Researcher: The target is a 2,3-diphosphoglycerate-dependent phosphoglycerate mutase from Planctomycetota: MAKLILVASGETDWRAQERFAGDVDLALNETGRRQALTAAQAIAPLMPQVIRCGPEQATHQSAALIAHELALKFRAAPELREVDLGVWEGLTLDEFNKRFNRVAKQWRQDASSVEPPDGESIPAAEARLLAGLRKVLKRHKSETITLVLGPMALSILRCRLVEGNYDNFWEHFEAAPSHYVMDPAPAL

The starting nanobody, numbered sequentially, is: QVQLVESGGGLVRPGGSLRLSCAASGSSISAYRMGWYRQAPGKQRELVARITRGGYPKYADSVKGRFTISRDNAKNAVYLQMNSLKPEDTAVYYCNANRVWTSGAEYWGQGTQVTVSS

The predicted pose of the binder on its target:
Amino acid sequence: MAKLILVASGETDWRAQERFAGDVDLALNETGRRQALTAAQAIAPLMPQVIRCGPEQATHQSAALIAHELALKFRAAPELREVDLGVWEGLTLDEFNKRFNRVAKQWRQDASSVEPPDGESIPAAEARLLAGLRKVLKRHKSETITLVLGPMALSILRCRLVEGNYDNFWEHFEAAPSHYVMDPAPAL
Amino acid sequence: QVQLVESGGGLVRPGGSLRLSCAASGSSISAYRMGWYRQAPGKQRELVARITRGGYPKYADSVKGRFTISRDNAKNAVYLQMNSLKPEDTAVYYCNANRVWTSGAEYWGQGTQVTVSS
């Protein structure tokens, strides 16, 4: 049976500023690079064999650092990209709460209830992420697989694969561990 | 669950300085927005300063240029350097840890008294 390791992408300056990034291409900051190397060290004893990642810059850079540390190759998959936050990309949480008070309250209460203009809803992103994960699991049926994901994508998969609901989406988004292990990998 | 304990308050003359410390225990503050609030007698609690998990501060207009918030995640602590203190800064100062989106993830200390008087 395959094993699945979910790894959070490293910090960017926008993440440090509490600014919505979505799938915008942003480089890792110095803290983000250290986070990626620490994650590689933490998962090395699990002997991962495959690394796949979202294509956006911070996530791709995180996967590259992890792959280099573990002497593995990695490959991006378009389906694994971060949630597209559309016109809200670049806003700080404070600016968002101030300018979009009712929407922010609604989204906090139910992560699945809001679609960013020109972006994707959490359920739409979930469907895309699951399609990508199914392809990876079909190709790697008995290997230890690492997925490197942006913070919202990671929260979606934890909510979907472990809990079956979005009640903890924001907690998983705000307080993600360096990695999360599923052994065996989920049946999809 | 985070427990917060403030220290460093006291009595100081106008123009003086104090440094408040907030020691956190129970969990790492690394995933939290941290802040200092104050409450004077008969007044509502007000934001003094807050700092994002990545170290980006924001200040109330009344303290800009005089107060500096900082955090040290390795020591699990937050600080407020207060310079050029005025009588209107007299209040109980509270440390706050908050995750903006996660329900029920807000914690407060018991407070430390700062008194600025001749």
């Amino acid at each position: 049976m395959a094993k699945l390791i979910l790894v959070a992408s490293g910090e960017t300056d926008w993440r440090a500023q509490e600014r919505f990034a979505g799938d915008v291409d942003l480089a890792l900051n110095e803290t983000g690079r250290r986070q990626a190397l620490t994650a590689a060290q933490a998962i090395a004893p699990l002997m991962p064999q495959v690394i796949r990642c979202g294509p956006e810059q911070a996530t791709h850079q995180s996967a590259a650092l992890i792959a280099h540390e573990l002497a593995l190759k990695f490959r991006a998959a378009p389906e694994l990209r971060e949630v597209d936050l559309g016109v809200w990309e670049g806003l700080t949480l404070d600016e968002f709460n101030k300018r979009f008070n009712r929407v922010a309250k609604q989204w906090r209460q139910d992560a699945s209830s809001v679609e960013p203009p020109d972006g994707e809803s959490i359920p739409a992103a979930e469907a895309r992420l699951l399609a990508g994960l199914r392809k990876v699991l079909k190709r790697h049926k008995s290997e230890t697989i690492t997925l490197v994901l942006g913070p919202m994508a990671l929260s979606i998969l934890r909510c979907r694969l472990v809990e079956g609901n979005y009640d903890n989406f924001w907690e998983h988004f705000e307080a993600a561990p360096s990695h999360y292990v599923m052994d065996p990998a989920p049946a999809l | 669950q985070v427990q917060l304990v403030e220290s460093g308050g006291g009595l100081v003359r106008p123009g003086g300085s104090l440094r408040l410390s907030c020691a956190a225990s129970g969990s790492s503050i690394s995933a939290y927005r941290m802040g200092w609030y104050r409450q004077a007698p008969g007044k509502q609690r007000e934001l003094v300063a807050r700092i994002t998990r990545g170290g980006y501060p924001k200040y109330a207009d009344s303290v800009k240029g005089r107060f500096t918030i900082s955090r040290d995640n390795a020591k699990n602590a937050v600080y407020l350097q207060m310079n050029s203190l005025k009588p209107e800064d007299t209040a109980v100062y509270y440390c706050n840890a908050n995750r903006v989106w996660t329900s029920g993830a807000e914690y407060w200390g018991q407070g430390t008294q700062v008194t600025v008087s001749s």

Modeller: All structures and binding changes here are computed predictions, not laboratory measurements.

Researcher: The first trial is Y56H, in the binder's CDR2. How does it fare?

Modeller: It ranks far lower than the starting design, which remains the reference, our best so far. Y56 rests against target A16 and Q17, whereas the histidine variant has no reliable pose. The smaller, more polar ring may cover that patch poorly.

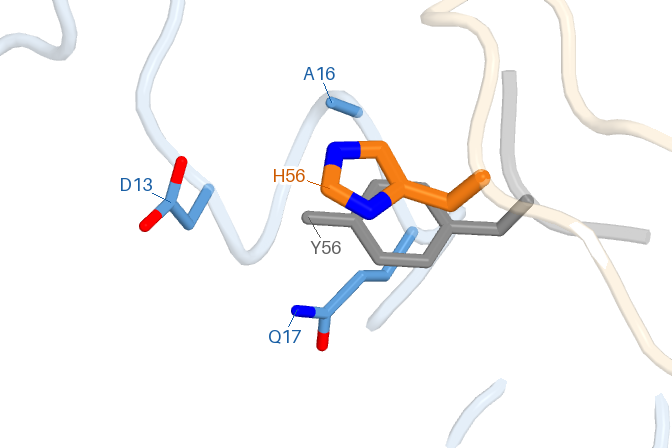
Y56H near target D13, A16 and Q17, with the old side chain gray, the new one orange and target residues blue. These views use one predicted model apiece and draw its polar contacts as dashes; only those that persist from model to model count as bonds in the text.

Researcher: What about R50I in CDR2 with S103G in CDR3?

Modeller: The pair ranks higher and becomes the reference. R50's salt bridge to target D94 gives way to a glancing isoleucine contact, while G103 grazes target R108 where serine had no steady partner. Binder R99 gains a salt bridge to target E174, and binder W101 trades target F96 for E18 and F173. Binder G54 loses its backbone hydrogen bond to target A16. CDR3 may settle better, but neither mutation can be credited alone.

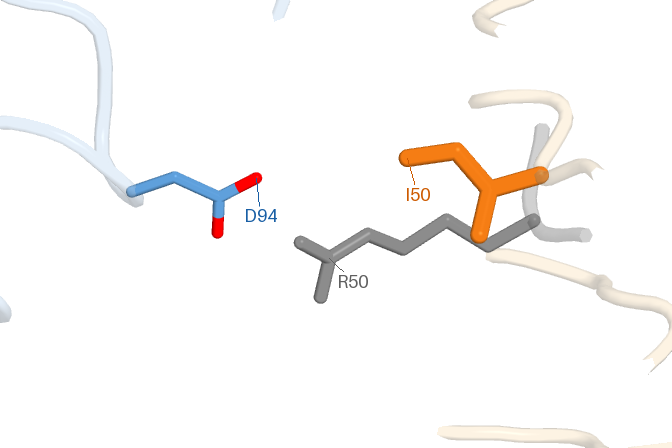
R50I beside target D94.

Researcher: And V100P, in CDR3?

Modeller: It is predicted to be helpful and is carried forward. Proline keeps valine's packing against target L93, although backbone hydrogen bonds to target R108 and E174 drop out here, as does binder R99's bridge to E174. Those losses don't explain a gain; perhaps proline stiffens the loop in a suitable shape.

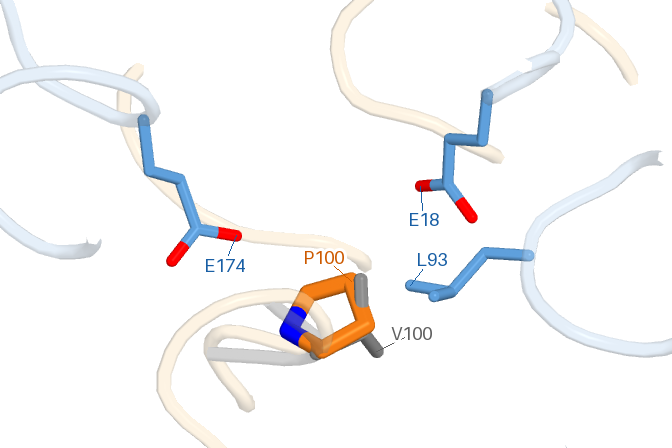
V100P with target E18, L93 and E174.

Researcher: How do T52N and G54P do together in CDR2?

Modeller: They rank far below the reference. T52 hydrogen-bonds to the backbone of target A16 and lies against E18, while G54 skims target E11 and A16. The variant cannot be placed confidently. Asparagine may miss threonine's bond, or proline may distort the turn.

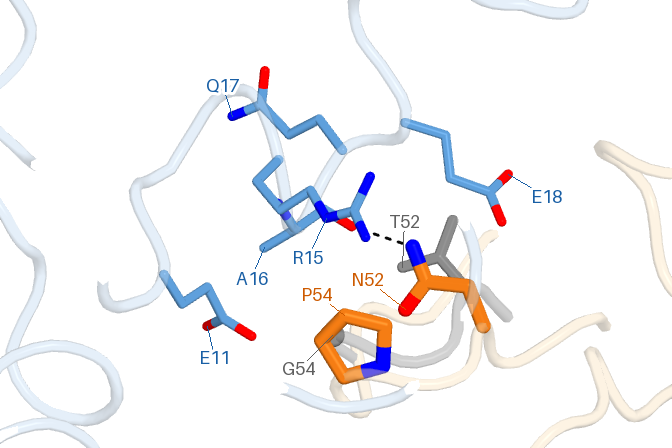
T52N and G54P near target E11, A16 and E18.

Researcher: What does R33K do in CDR1?

Modeller: It is predicted to be very harmful. R33 forms salt bridges with target E18 and D94, and no dependable pose emerges with lysine. Since the charge is unchanged, arginine's reach and broad guanidinium group probably matter for spanning both acids.

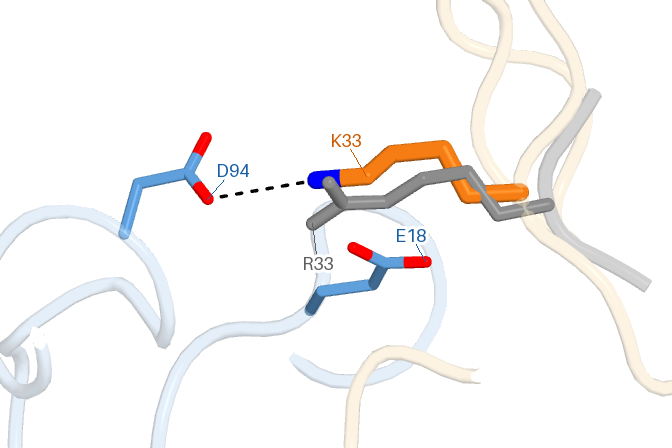
R33K with target E18 and D94.

Researcher: Suppose Y56Q in CDR2 is paired with R99Y in CDR3?

Modeller: That design ranks much lower. Q56 still meets target Q17 and Y99 still meets target E174, but R99's salt bridge to target E171 disappears. Binder W101 also loses its packing with target E18 and F173. Removing a positive charge beside acids could be costly, though the trial doesn't separate the mutations.

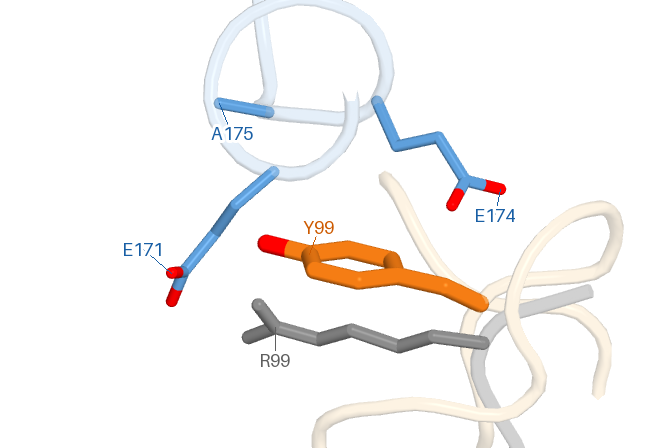
R99Y near target E171, E174 and A175.

Researcher: What happens with R53S in CDR2 and E106D in CDR3?

Modeller: Together they rank higher, and both join the reference. R53 hydrogen-bonds to the backbone of target E174 but sits near the positive target R15; serine only brushes target E18. Binder T102 regains its original hydrogen bonds to the backbone of target W170 and E171. Neither residue at binder position 106 makes steady contact, so relief of charge repulsion is plausible, though not isolated.

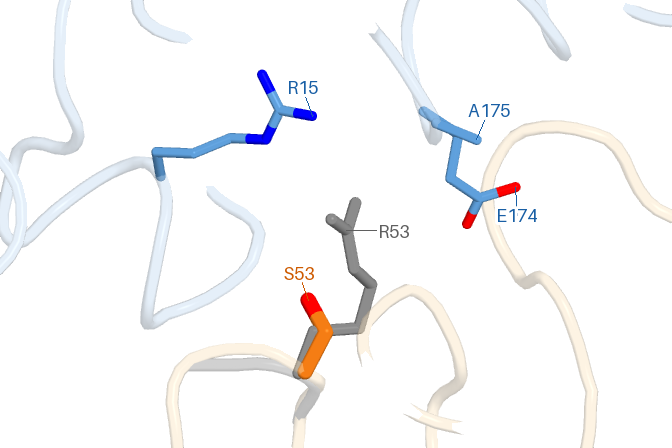
R53S with target R15, E174 and A175.

Researcher: How does Y56L in CDR2 compare?

Modeller: It ranks lower, so tyrosine stays. Leucine keeps the contact with target Q17 and adds A16, while binder T102 loses its packing against target E171. A nonpolar side chain may only partly replace tyrosine's broad ring and hydroxyl.

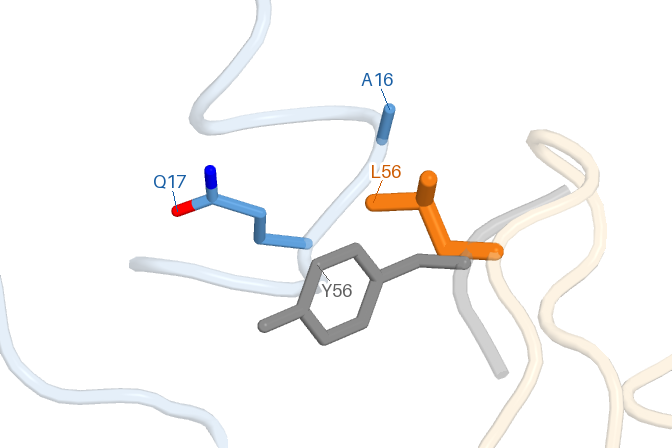
Y56L beside target A16 and Q17.

Researcher: And W101Q, in CDR3?

Modeller: This mutation is predicted to be severely harmful. W101 nestles among target E18, F20, L93, W170, F173 and E174, with its backbone hydrogen-bonded to R108 and E174. The glutamine variant has no trustworthy pose, presumably because a smaller, polar side chain cannot fill this largely hydrophobic pocket.

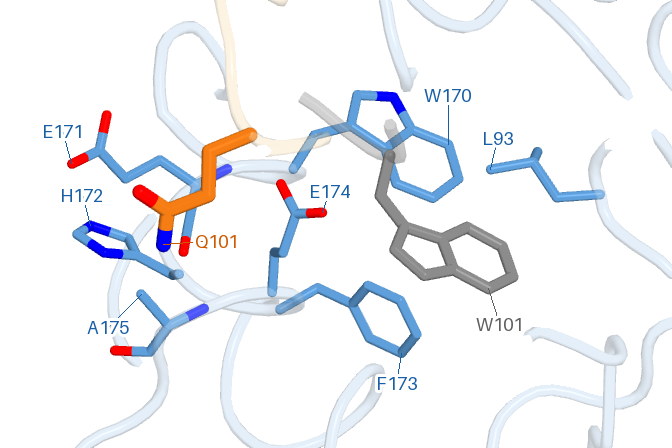
W101Q laid onto the earlier design's pose, near target L93, W170, F173 and E174.

Researcher: What comes of G54Q in CDR2?

Modeller: It ranks lower than the reference. Glycine hardly reaches target E11 and A16, whereas glutamine packs against both and R15. The added contacts don't account for the result; the turn may need glycine's backbone freedom.

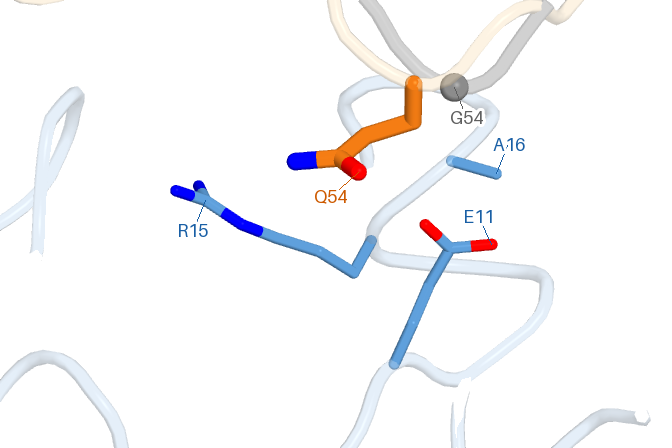
G54Q with target E11, R15 and A16.

Researcher: How about Y56R in CDR2 plus G103Y in CDR3?

Modeller: The combination ranks far lower. In the reference, Y56 leans on target Q17 and G103 lightly touches target R108, but the variant's placement is uncertain. Either the new charge or the added bulk could be responsible.

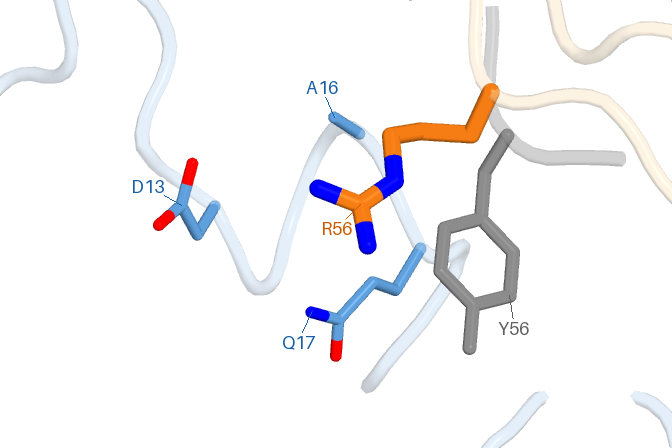
Y56R near target D13, A16 and Q17.

Researcher: What is predicted for R99N with W101Y, both in CDR3?

Modeller: They are predicted to be very harmful. Asparagine lacks the charge behind R99's salt bridge to target E171, and tyrosine offers less surface than tryptophan to the pocket around target F20 and W170. With no convincing pose, both explanations remain inferences.

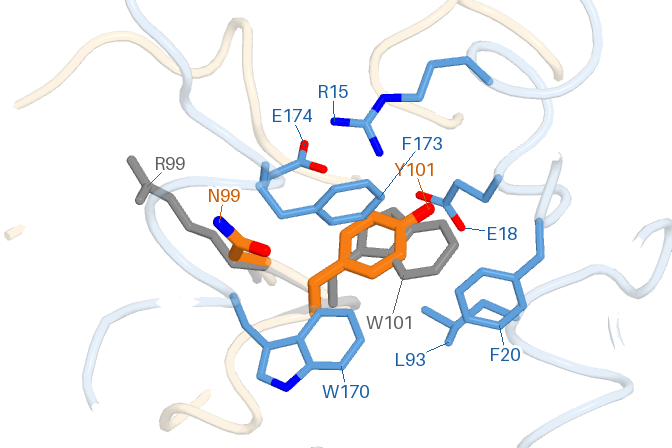
W101Y and R99N with target F20, L93, W170, F173 and E174.

Researcher: And T52W with K58N, in CDR2?

Modeller: This pair ranks much lower. The reference has T52 bonded to the backbone of target A16 and K58 salt-bridged to target D94; the variant finds no clear placement. Tryptophan may be too large for threonine's spot, and asparagine removes a complementary charge.

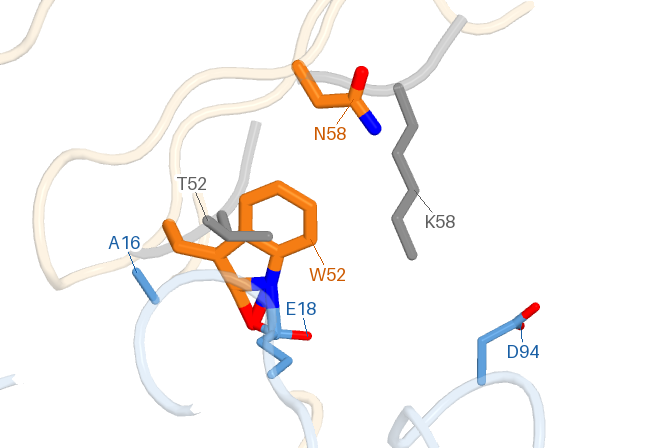
T52W and K58N near target A16, E18 and D94.

Researcher: Where do G54V and Y56S, also in CDR2, rank?

Modeller: Far lower than the reference. Valine turns glycine's faint contacts with target E11 and A16 into packing, and serine swaps tyrosine's contact with target Q17 for packing and a hydrogen bond at A16. Meanwhile, binder T102 loses its hold on target E171. The local gains may come at the expense of CDR3's fit.

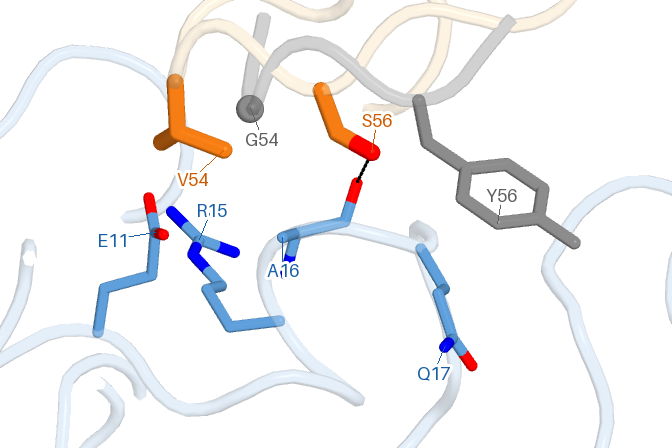
G54V and Y56S with target E11, R15, A16 and Q17.

Researcher: What does P100N do in CDR3?

Modeller: It is predicted to be strongly harmful. Asparagine still touches target L93 and adds a hydrogen bond to E18, but its backbone bonds to target E174, where proline's in this reference bonds to R108. Binder T102 loses its bonds to the backbone of target W170 and E171, suggesting that proline helps position the neighbouring residues.

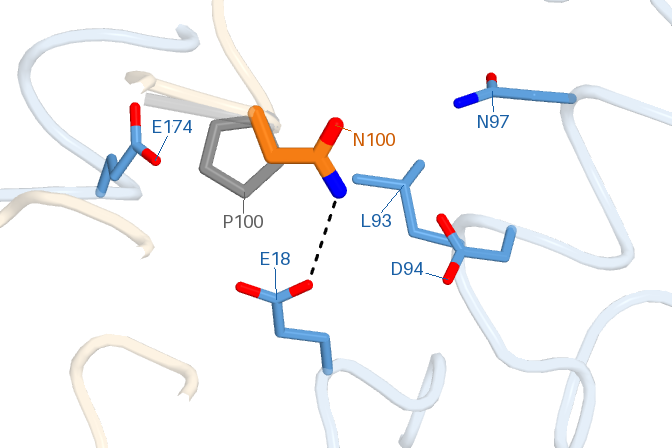
P100N near target E18, L93 and E174.

Researcher: Which design is best overall?

Modeller: The one carrying R50I, R53S, V100P, S103G and E106D, which ranks far higher than the start and has a confidently predicted interface: QVQLVESGGGLVRPGGSLRLSCAASGSSISAYRMGWYRQAPGKQRELVAIITSGGYPKYADSVKGRFTISRDNAKNAVYLQMNSLKPEDTAVYYCNANRPWTGGADYWGQGTQVTVSS

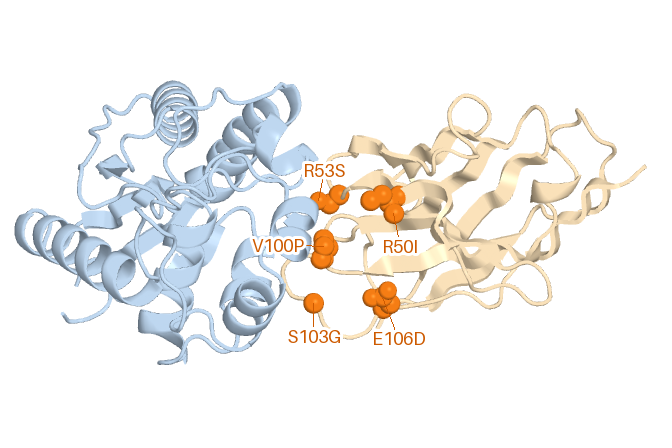
The final complex, with the target pale blue, the binder pale orange and side chains that differ from the start as orange spheres.

Researcher: What does this target want from a binder?

Modeller: The predictions favor a CDR3 with tryptophan at 101, filling the pocket formed by target F20, L93, W170 and F173. It is flanked by proline at 100 against target L93 and threonine at 102, hydrogen-bonding to the target backbone and E174.

They also favor positive charges facing acids: binder R33 between target E18 and D94 and, on evidence from paired mutations, binder K58 at D94 and R99 at E171. Near target R15, a small neutral residue at binder position 53 appears preferable. Along target A16 to E18, the binder does best keeping T52, G54 and Y56.

The changes to avoid are lysine at 33, smaller residues at 101, added side chains at 54 and replacements for tyrosine at 56. Extra local contacts need not improve predicted binding, particularly when CDR3 loses contacts in exchange.